# Designing a minibinder against a YCII-related protein

A methionine juts from a helix of the target, a YCII-related domain-containing protein from the Patescibacteria group. With several other methionines, it forms a pliable, oily patch edged by charged residues.

Target sequence: MKFLVTYQMPHTGMDSWMQLPEEERKSQEAKMQSEWNAWMEQHKSAIVETAGVGKPKRITAAGVEDSRNDIMMYSFVEADSLEAAAEMFKDHPHFGIPEGWIEVMFVNKEIN

Starting minibinder, 79 residues: MSKEEVKKLKEEIKKLKEEIEKLYEEIEEIAKDNFGPDMAFITFAVNVALDREDPEFMKLVIKYLKYKKKKFEEILKNQ

Co-folded model of the target and the binder:
Amino acid sequence: MKFLVTYQMPHTGMDSWMQLPEEERKSQEAKMQSEWNAWMEQHKSAIVETAGVGKPKRITAAGVEDSRNDIMMYSFVEADSLEAAAEMFKDHPHFGIPEGWIEVMFVNKEIN
Amino acid sequence: MSKEEVKKLKEEIKKLKEEIEKLYEEIEEIAKDNFGPDMAFITFAVNVALDREDPEFMKLVIKYLKYKKKKFEEILKNQ
Repeated sequence: MKFLVTYQMPHTGMDSWMQLPEEERKSQEAKMQSEWNAWMEQHKSAIVETAGVGKPKRITAAGVEDSRNDIMMYSFVEADSLEAAAEMFKDHPHFGIPEGWIEVMFVNKEIN
Repeated sequence: MSKEEVKKLKEEIKKLKEEIEKLYEEIEEIAKDNFGPDMAFITFAVNVALDREDPEFMKLVIKYLKYKKKKFEEILKNQ
């Protein structure tokens, strides 16, 4: 079964990060990078892809405009159930980001 | 806030936006296809700064971008 995973942060969480003492912020960045690498290696067989995303455009009947959302990155992962997919992320290094959260959702396969 | 204060604030925000955009472009050029997770975070920080237009926050982001640029340059030089 395939799942979409979104890594999210509210804009206010960025304030908390940028206001950390410089020494603490540098330490947390090094820790987070190390933990991300370890987590990716641990789950590499289940991970289909992971990528960062840029600033969104919003398209309506009125046209195209610059937009904003809370999404930083996404993954596609494979697991036996939604519960199993969510459990993969229980201790994910993304929670080192202030107010960060992860959402996991089943990717439906259309019949025909 | 007076009309003059509003004008000065808008000019400051414009200058800060230009500096952030320039730093981001330089970082993208340096990173190319490297530093994926770092670039996702940097891109998100830039998007927040440009959207909020808070000069104090924008200054913090500029300081952060200068640090990341130097760090990427050092890492790539030692490869």

At the start, the binder's second helix laid Phe41 and Phe44 against that residue, the target's Met14, and against target Met9 and Met72. Its third helix covered target Met18 and reached toward Glu29. Nothing was measured in a lab: every structure and outcome here was computed. Each design was built on the best so far, called the current lead, and compared with it.

## p.Asp38Thr/p.Phe44Met/p.Tyr67Arg

The combination p.Asp38Thr/p.Phe44Met/p.Tyr67Arg left predicted binding about the same. On the second helix, Met44 kept the old ring's contacts with target Met14, Asp70 and Met72 but lost Met9, His11 and Ile71, while position 38 still only grazed target Gln33. Binder Arg67 left target Lys26 for a salt bridge with Glu22, close to the like-charged Arg25. Gains and losses may have cancelled, and the start remained the current lead.

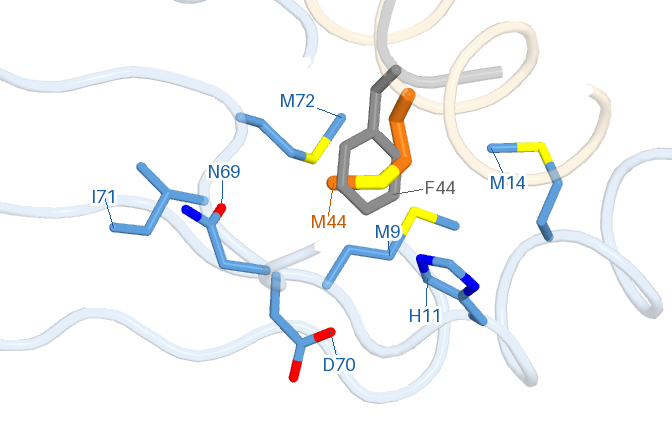
The p.Phe44Met site, with the old side chain in gray, the new one in orange and target residues, including Met14, Asp70 and Met72, in blue. These views use one predicted model apiece and draw its polar contacts as dashes; the text goes by what most predictions agree on, which may be fewer bonds.

## p.Phe57Lys

With p.Phe57Lys, predicted affinity hardly moved. On the third helix, Phe57 had rested against target Met14, Asp15 and Met18, whereas lysine engaged only Asp15. Its new salt bridge there plausibly made up for the lost hydrophobic packing. The mutation was not kept.

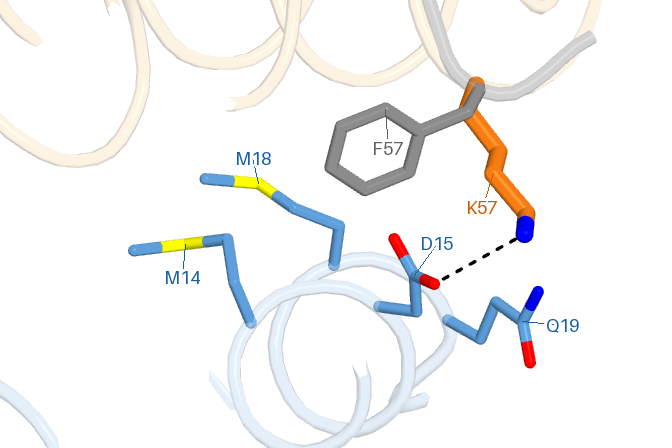
The p.Phe57Lys mutation beside target Met14, Asp15 and Met18.

## p.Asn47Asp/p.Arg52Asn/p.Phe57Asp

Neither a gain nor a loss was predicted for p.Asn47Asp/p.Arg52Asn/p.Phe57Asp. Binder Asp47 formed salt bridges with Lys55 and Arg68 in the target's loops. However, binder position 52 traded its salt bridge with target Asp15 for a hydrogen bond, and Asp57 put a negative charge near that same aspartate. These effects may have offset each other, and the current lead stood.

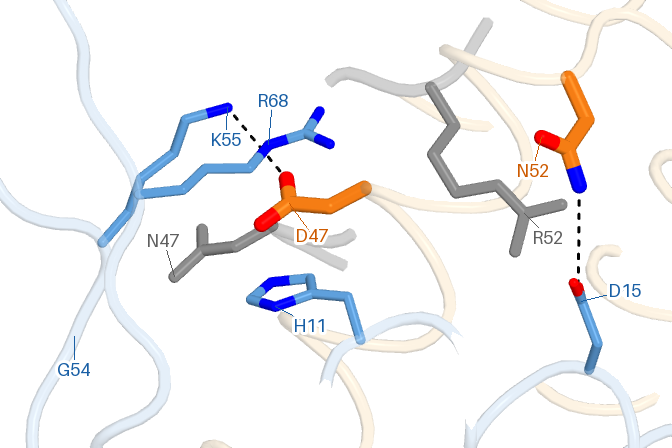
The p.Asn47Asp/p.Arg52Asn pair with target Asp15, Lys55 and Arg68.

## p.Asn47Asp/p.Phe57Asn/p.Tyr64Met

The model put p.Asn47Asp/p.Phe57Asn/p.Tyr64Met level with the current lead. This time binder Asp47 simply leaned on target Lys55, and Asn57 only brushed the target. Binder Met64 stayed against target Met18 but lacked the tyrosine's hydrogen bond to Glu29. The contacts did not explain why these losses were tolerated, and nothing was carried forward.

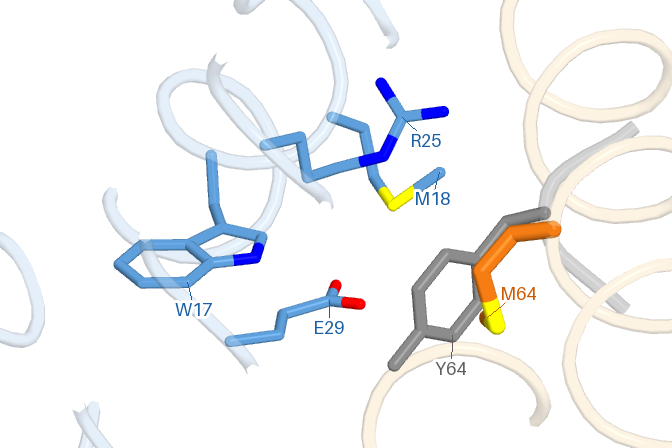
The p.Tyr64Met mutation near target Trp17, Met18, Arg25 and Glu29.

## p.Val48Ser/p.Phe57Arg/p.Tyr64Asp

For p.Val48Ser/p.Phe57Arg/p.Tyr64Asp, expected binding was essentially unchanged. Binder Arg57 and Asp64 made salt bridges with target Asp15 and Arg25, respectively. Perhaps balancing that, Asp64 sat near the negative target Glu29, and the small, polar Ser48 gave up valine's packing against target His11. The start stayed in place.

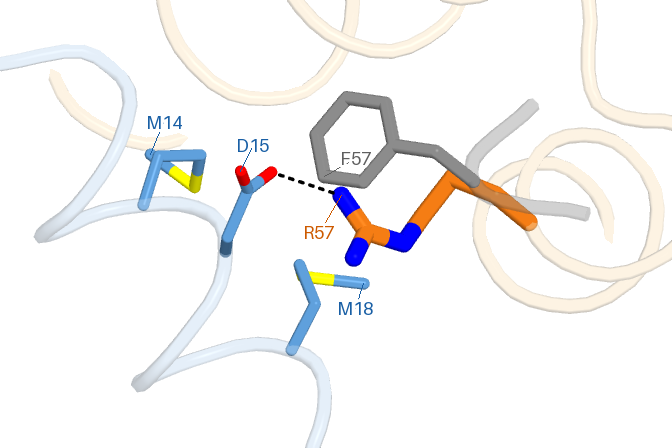
The p.Phe57Arg mutation with target Met14, Asp15 and Met18.

## p.Phe44Ile

On its own, p.Phe44Ile was predicted to bind worse and was dropped. The phenylalanine had spanned target Met9, His11, Met14, Asp70, Ile71 and Met72. A shorter, branched side chain may cover that surface poorly, but the mutant complex was modelled with too little certainty to read its contacts.

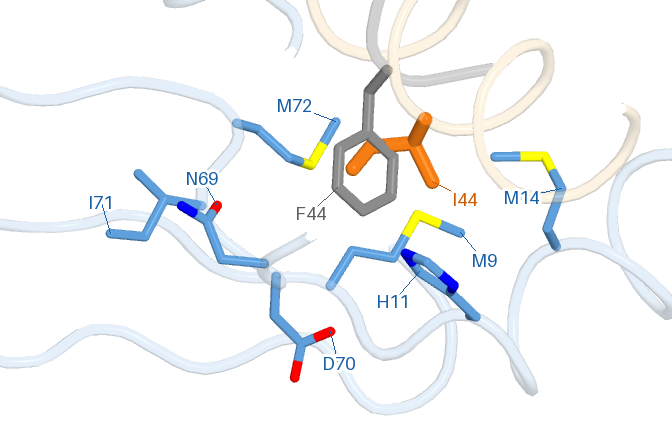
The p.Phe44Ile site with target Met9, His11, Met14 and Met72.

## p.Val48Ile

The mutation p.Val48Ile brought a predicted gain. Valine on the second helix had touched target His11, and isoleucine kept that contact while also reaching Met14. Its extra carbon probably filled a little space at the edge of the methionine patch. This design became the current lead.

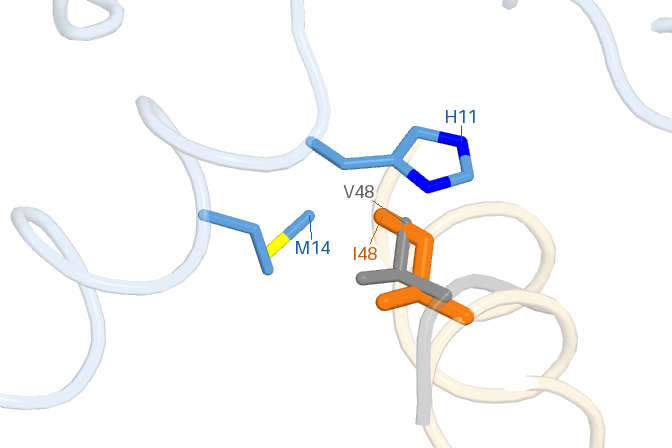
The p.Val48Ile mutation next to target His11 and Met14.

## p.Phe57Asn/p.Leu60Lys/p.Lys68Arg

Together, p.Phe57Asn/p.Leu60Lys/p.Lys68Arg were expected to hurt. Binder position 57 lost its hold on target Met14 and Asp15, and Lys60 only skimmed target Met18, where leucine had packed. Binder Arg68 preserved the salt bridge to target Glu29 and added packing. Thinner cover over the methionines was a likely cause, and the set was discarded.

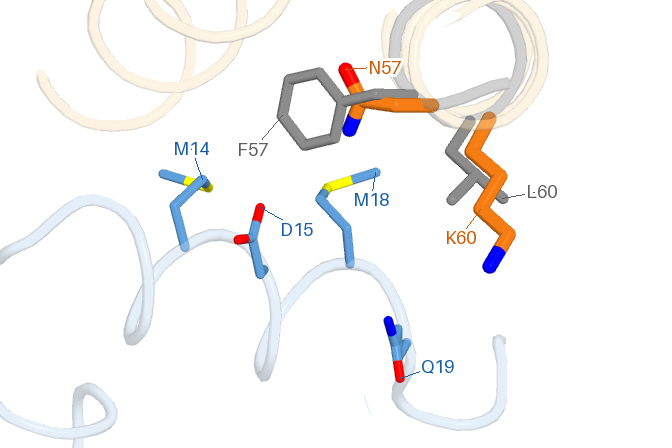
The p.Phe57Asn/p.Leu60Lys pair with target Met14, Asp15, Met18 and Gln19.

## p.Phe57Asn

Tested alone, p.Phe57Asn decreased predicted affinity. The small amide lost the ring's contact with target Met14 and scarcely reached Asp15, so the current lead kept Phe57. Polar replacements, asparagine included, had been tolerated in the starting design, which suggests that the ring's value depended on the surrounding sequence.

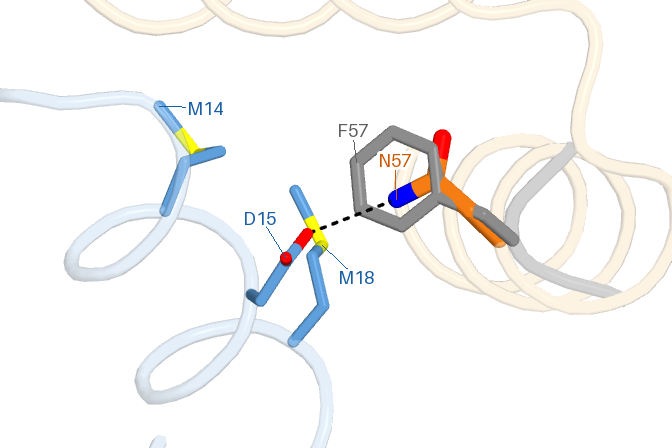
The p.Phe57Asn mutation beside target Met14, Asp15 and Met18.

## p.Arg52Tyr/p.Tyr64Trp/p.Lys68Arg

The design with p.Arg52Tyr/p.Tyr64Trp/p.Lys68Arg was predicted to bind better. Binder Tyr52 replaced a salt bridge to target Asp15 with a hydrogen bond and packing. On the third helix, Trp64 still lay against target Met18 and hydrogen-bonded to Glu29, while binder Arg68 both packed and paired with that glutamate. Combining a polar bond with a broad contact surface may have helped, though no single mutation could be credited. All three entered the current lead.

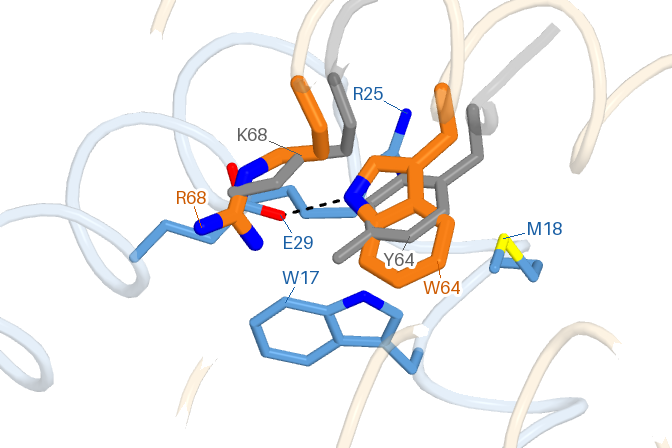
The p.Tyr64Trp/p.Lys68Arg pair with target Trp17, Met18, Arg25 and Glu29.

## p.Asp51Leu/p.Tyr52Phe/p.Trp64Tyr

A large predicted loss followed p.Asp51Leu/p.Tyr52Phe/p.Trp64Tyr. Binder Leu51 gave up a salt bridge to target Lys55, and Phe52 lacked the hydroxyl to bond with target Asp15. Both settled against the target's Arg68 instead. Because binder Tyr64 retained the hydrogen bond to target Glu29, the lost polar bonds at 51 and 52 were plausible causes, although neither was isolated. The current lead was unchanged.

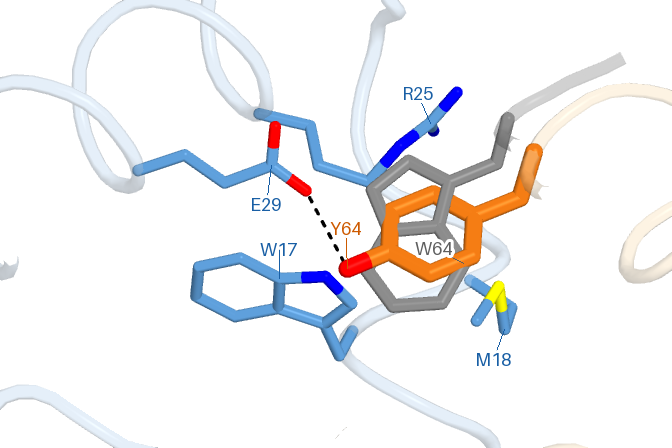
The p.Trp64Tyr mutation near target Met18, Arg25 and Glu29.

## p.Pro37Gly

By the model, p.Pro37Gly made the design far less likely to bind. Proline, at the beginning of the second helix, had nestled against target Trp36 and Met73, while glycine made only glancing contact with Met73. Removing the ring took away hydrophobic surface and may also have loosened the backbone. Proline stayed.

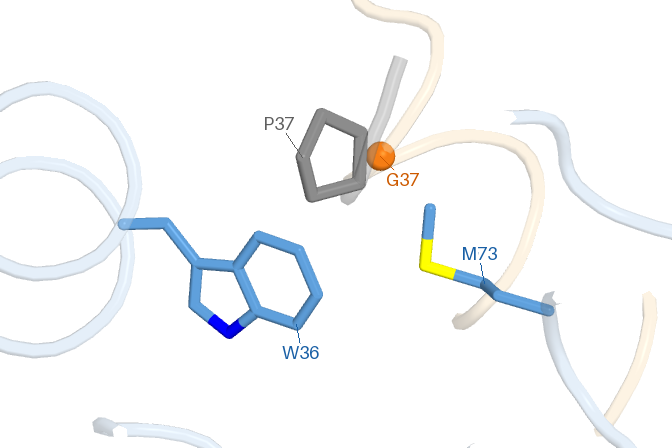
The p.Pro37Gly site with target Trp36 and Met73.

## p.Leu60Lys/p.Lys63His/p.Glu73Lys

Predicted affinity increased with p.Leu60Lys/p.Lys63His/p.Glu73Lys, all on the third helix. Lys60 maintained contact with target Met18, presumably through its hydrocarbon stem, and His63 exchanged a salt bridge with target Glu22 for a hydrogen bond. Binder position 73 had no lasting target contact before or after. Elsewhere, binder Tyr52 gained packing against target His11. These modest shifts did not clearly explain the gain, but the design became the current lead.

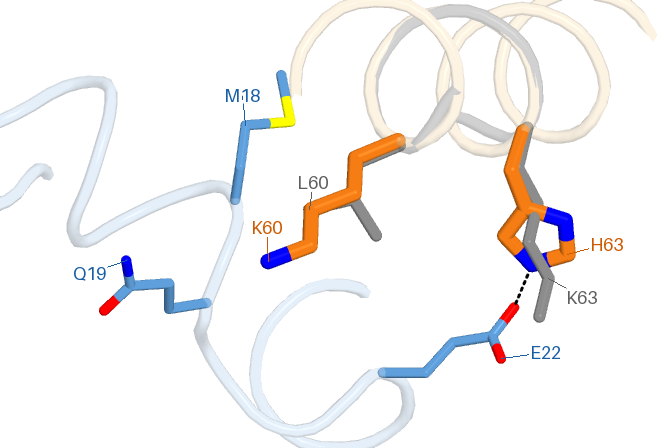
The p.Leu60Lys/p.Lys63His pair with target Met18, Gln19 and Glu22.

## p.Phe35Leu/p.Ala40Met/p.Lys60Ile

The set p.Phe35Leu/p.Ala40Met/p.Lys60Ile was expected to hurt badly and was not kept. In a binder loop, Leu35 lost the ring's contact with target Gln33, while binder Ile60 still met target Met18. The bulkier Met40 reached target Met72 as well as Met73, yet binder Pro37, Phe41 and Phe57 lost target Met73, Met9 and Met14, respectively. One reading is that the added bulk shifted the binder off its seat.

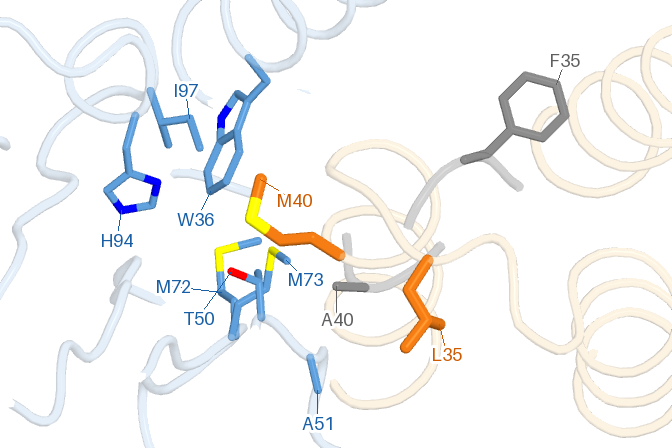
The p.Phe35Leu/p.Ala40Met pair with target residues including Trp36, Met72 and Met73.

## p.Phe44Trp

With p.Phe44Trp, the design was predicted to bind far worse. Tryptophan kept target Met9, Asp70 and Met72 and picked up His11, but lost Met14 and Ile71. Since isoleucine had also fared poorly and flexible methionine had been tolerated alongside other mutations, this pocket seemed to select for shape as well as oiliness. Phe44 remained.

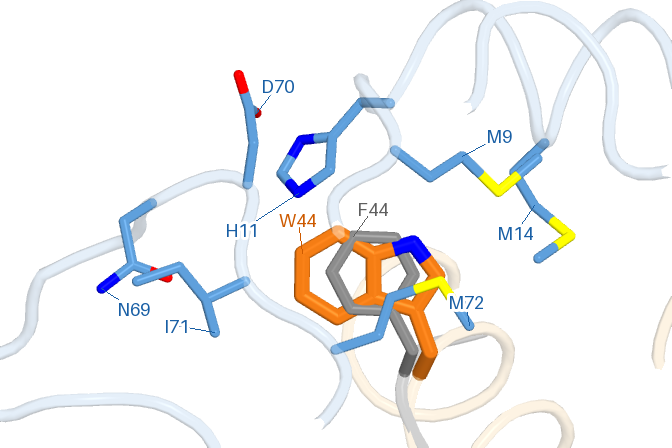
The p.Phe44Trp mutation among target Met9, His11, Met14, Ile71 and Met72.

## p.Ala40Ser/p.Phe41Pro/p.Arg68Lys

Predicted affinity fell sharply with p.Ala40Ser/p.Phe41Pro/p.Arg68Lys. Binder Phe41 had touched target Met9, Met14, Trp17, Met72 and Ile97, of which proline retained only Met72. Proline within a helix can also distort it, making this the likeliest culprit, though it was not tested alone. Binder Ser40 still met target Met73, and Lys68 kept the salt bridge to target Glu29 without the packing. The current lead held.

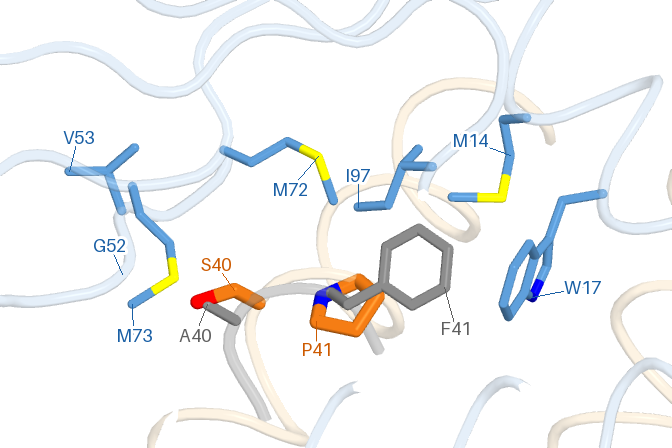
The p.Ala40Ser/p.Phe41Pro pair with target Met14, Trp17, Met72, Met73 and Ile97.

## p.Ile48Val/p.Tyr52Glu/p.Arg68Lys

The combination p.Ile48Val/p.Tyr52Glu/p.Arg68Lys produced a steep predicted loss and was set aside. Binder Glu52 lost the tyrosine's contact with target His11 and brought a negative charge close to Asp15. Binder Val48 still touched target His11 and Met14, while Lys68 kept only its salt bridge to target Glu29. Charge repulsion and reduced packing may both have contributed.

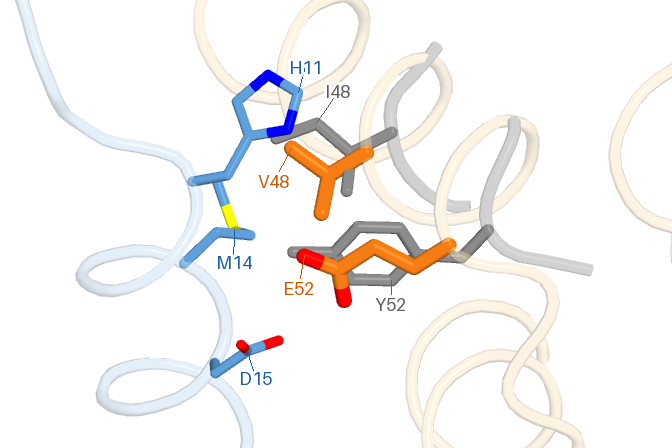
The p.Ile48Val/p.Tyr52Glu pair with target His11, Met14 and Asp15.

## The final design

The best design overall carried p.Val48Ile/p.Arg52Tyr/p.Leu60Lys/p.Lys63His/p.Tyr64Trp/p.Lys68Arg/p.Glu73Lys. It was predicted to bind far better than the start, with a confidently modelled interface.

Final sequence: MSKEEVKKLKEEIKKLKEEIEKLYEEIEEIAKDNFGPDMAFITFAVNIALDYEDPEFMKKVIHWLKYRKKKFKEILKNQ

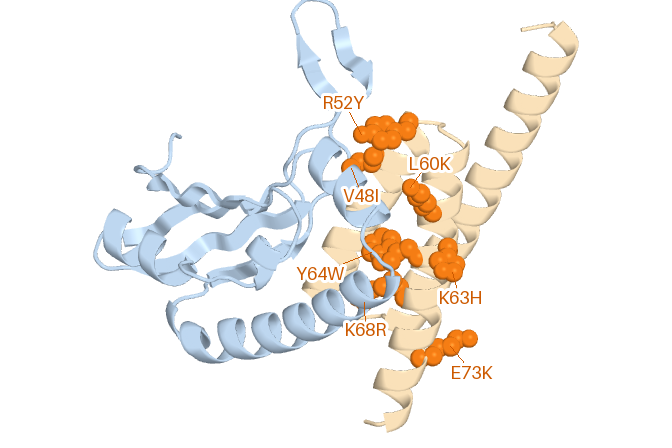
The whole final complex, with the target in pale blue, the binder in pale orange and side chains that differ from the start as orange spheres.

## What this target wants from a binder

The predictions favored a closely fitted hydrophobic face over the target's methionines. On the binder, that meant phenylalanines at 41 and 44, proline at 37 against target Trp36 and Met73, and isoleucine at 48 reaching target Met14. Once Ile48 was present, phenylalanine was also preferred to asparagine at 57.

Around that core, they favored side chains matched to the target's charges: Asp51 facing target Lys55, His63 facing target Glu22, and Trp64 and Arg68 facing target Glu29, with Tyr52 beside target His11 and Asp15. These preferences came from grouped mutations, so each is less certain.

The predictions argued against isoleucine or tryptophan at binder position 44 and glycine at 37. More tentatively, they disfavored proline at 41, bulk at 40, purely hydrophobic residues at 51 and 52, and negative charge near target Asp15. New salt bridges that came at the cost of hydrophobic packing brought no predicted gain.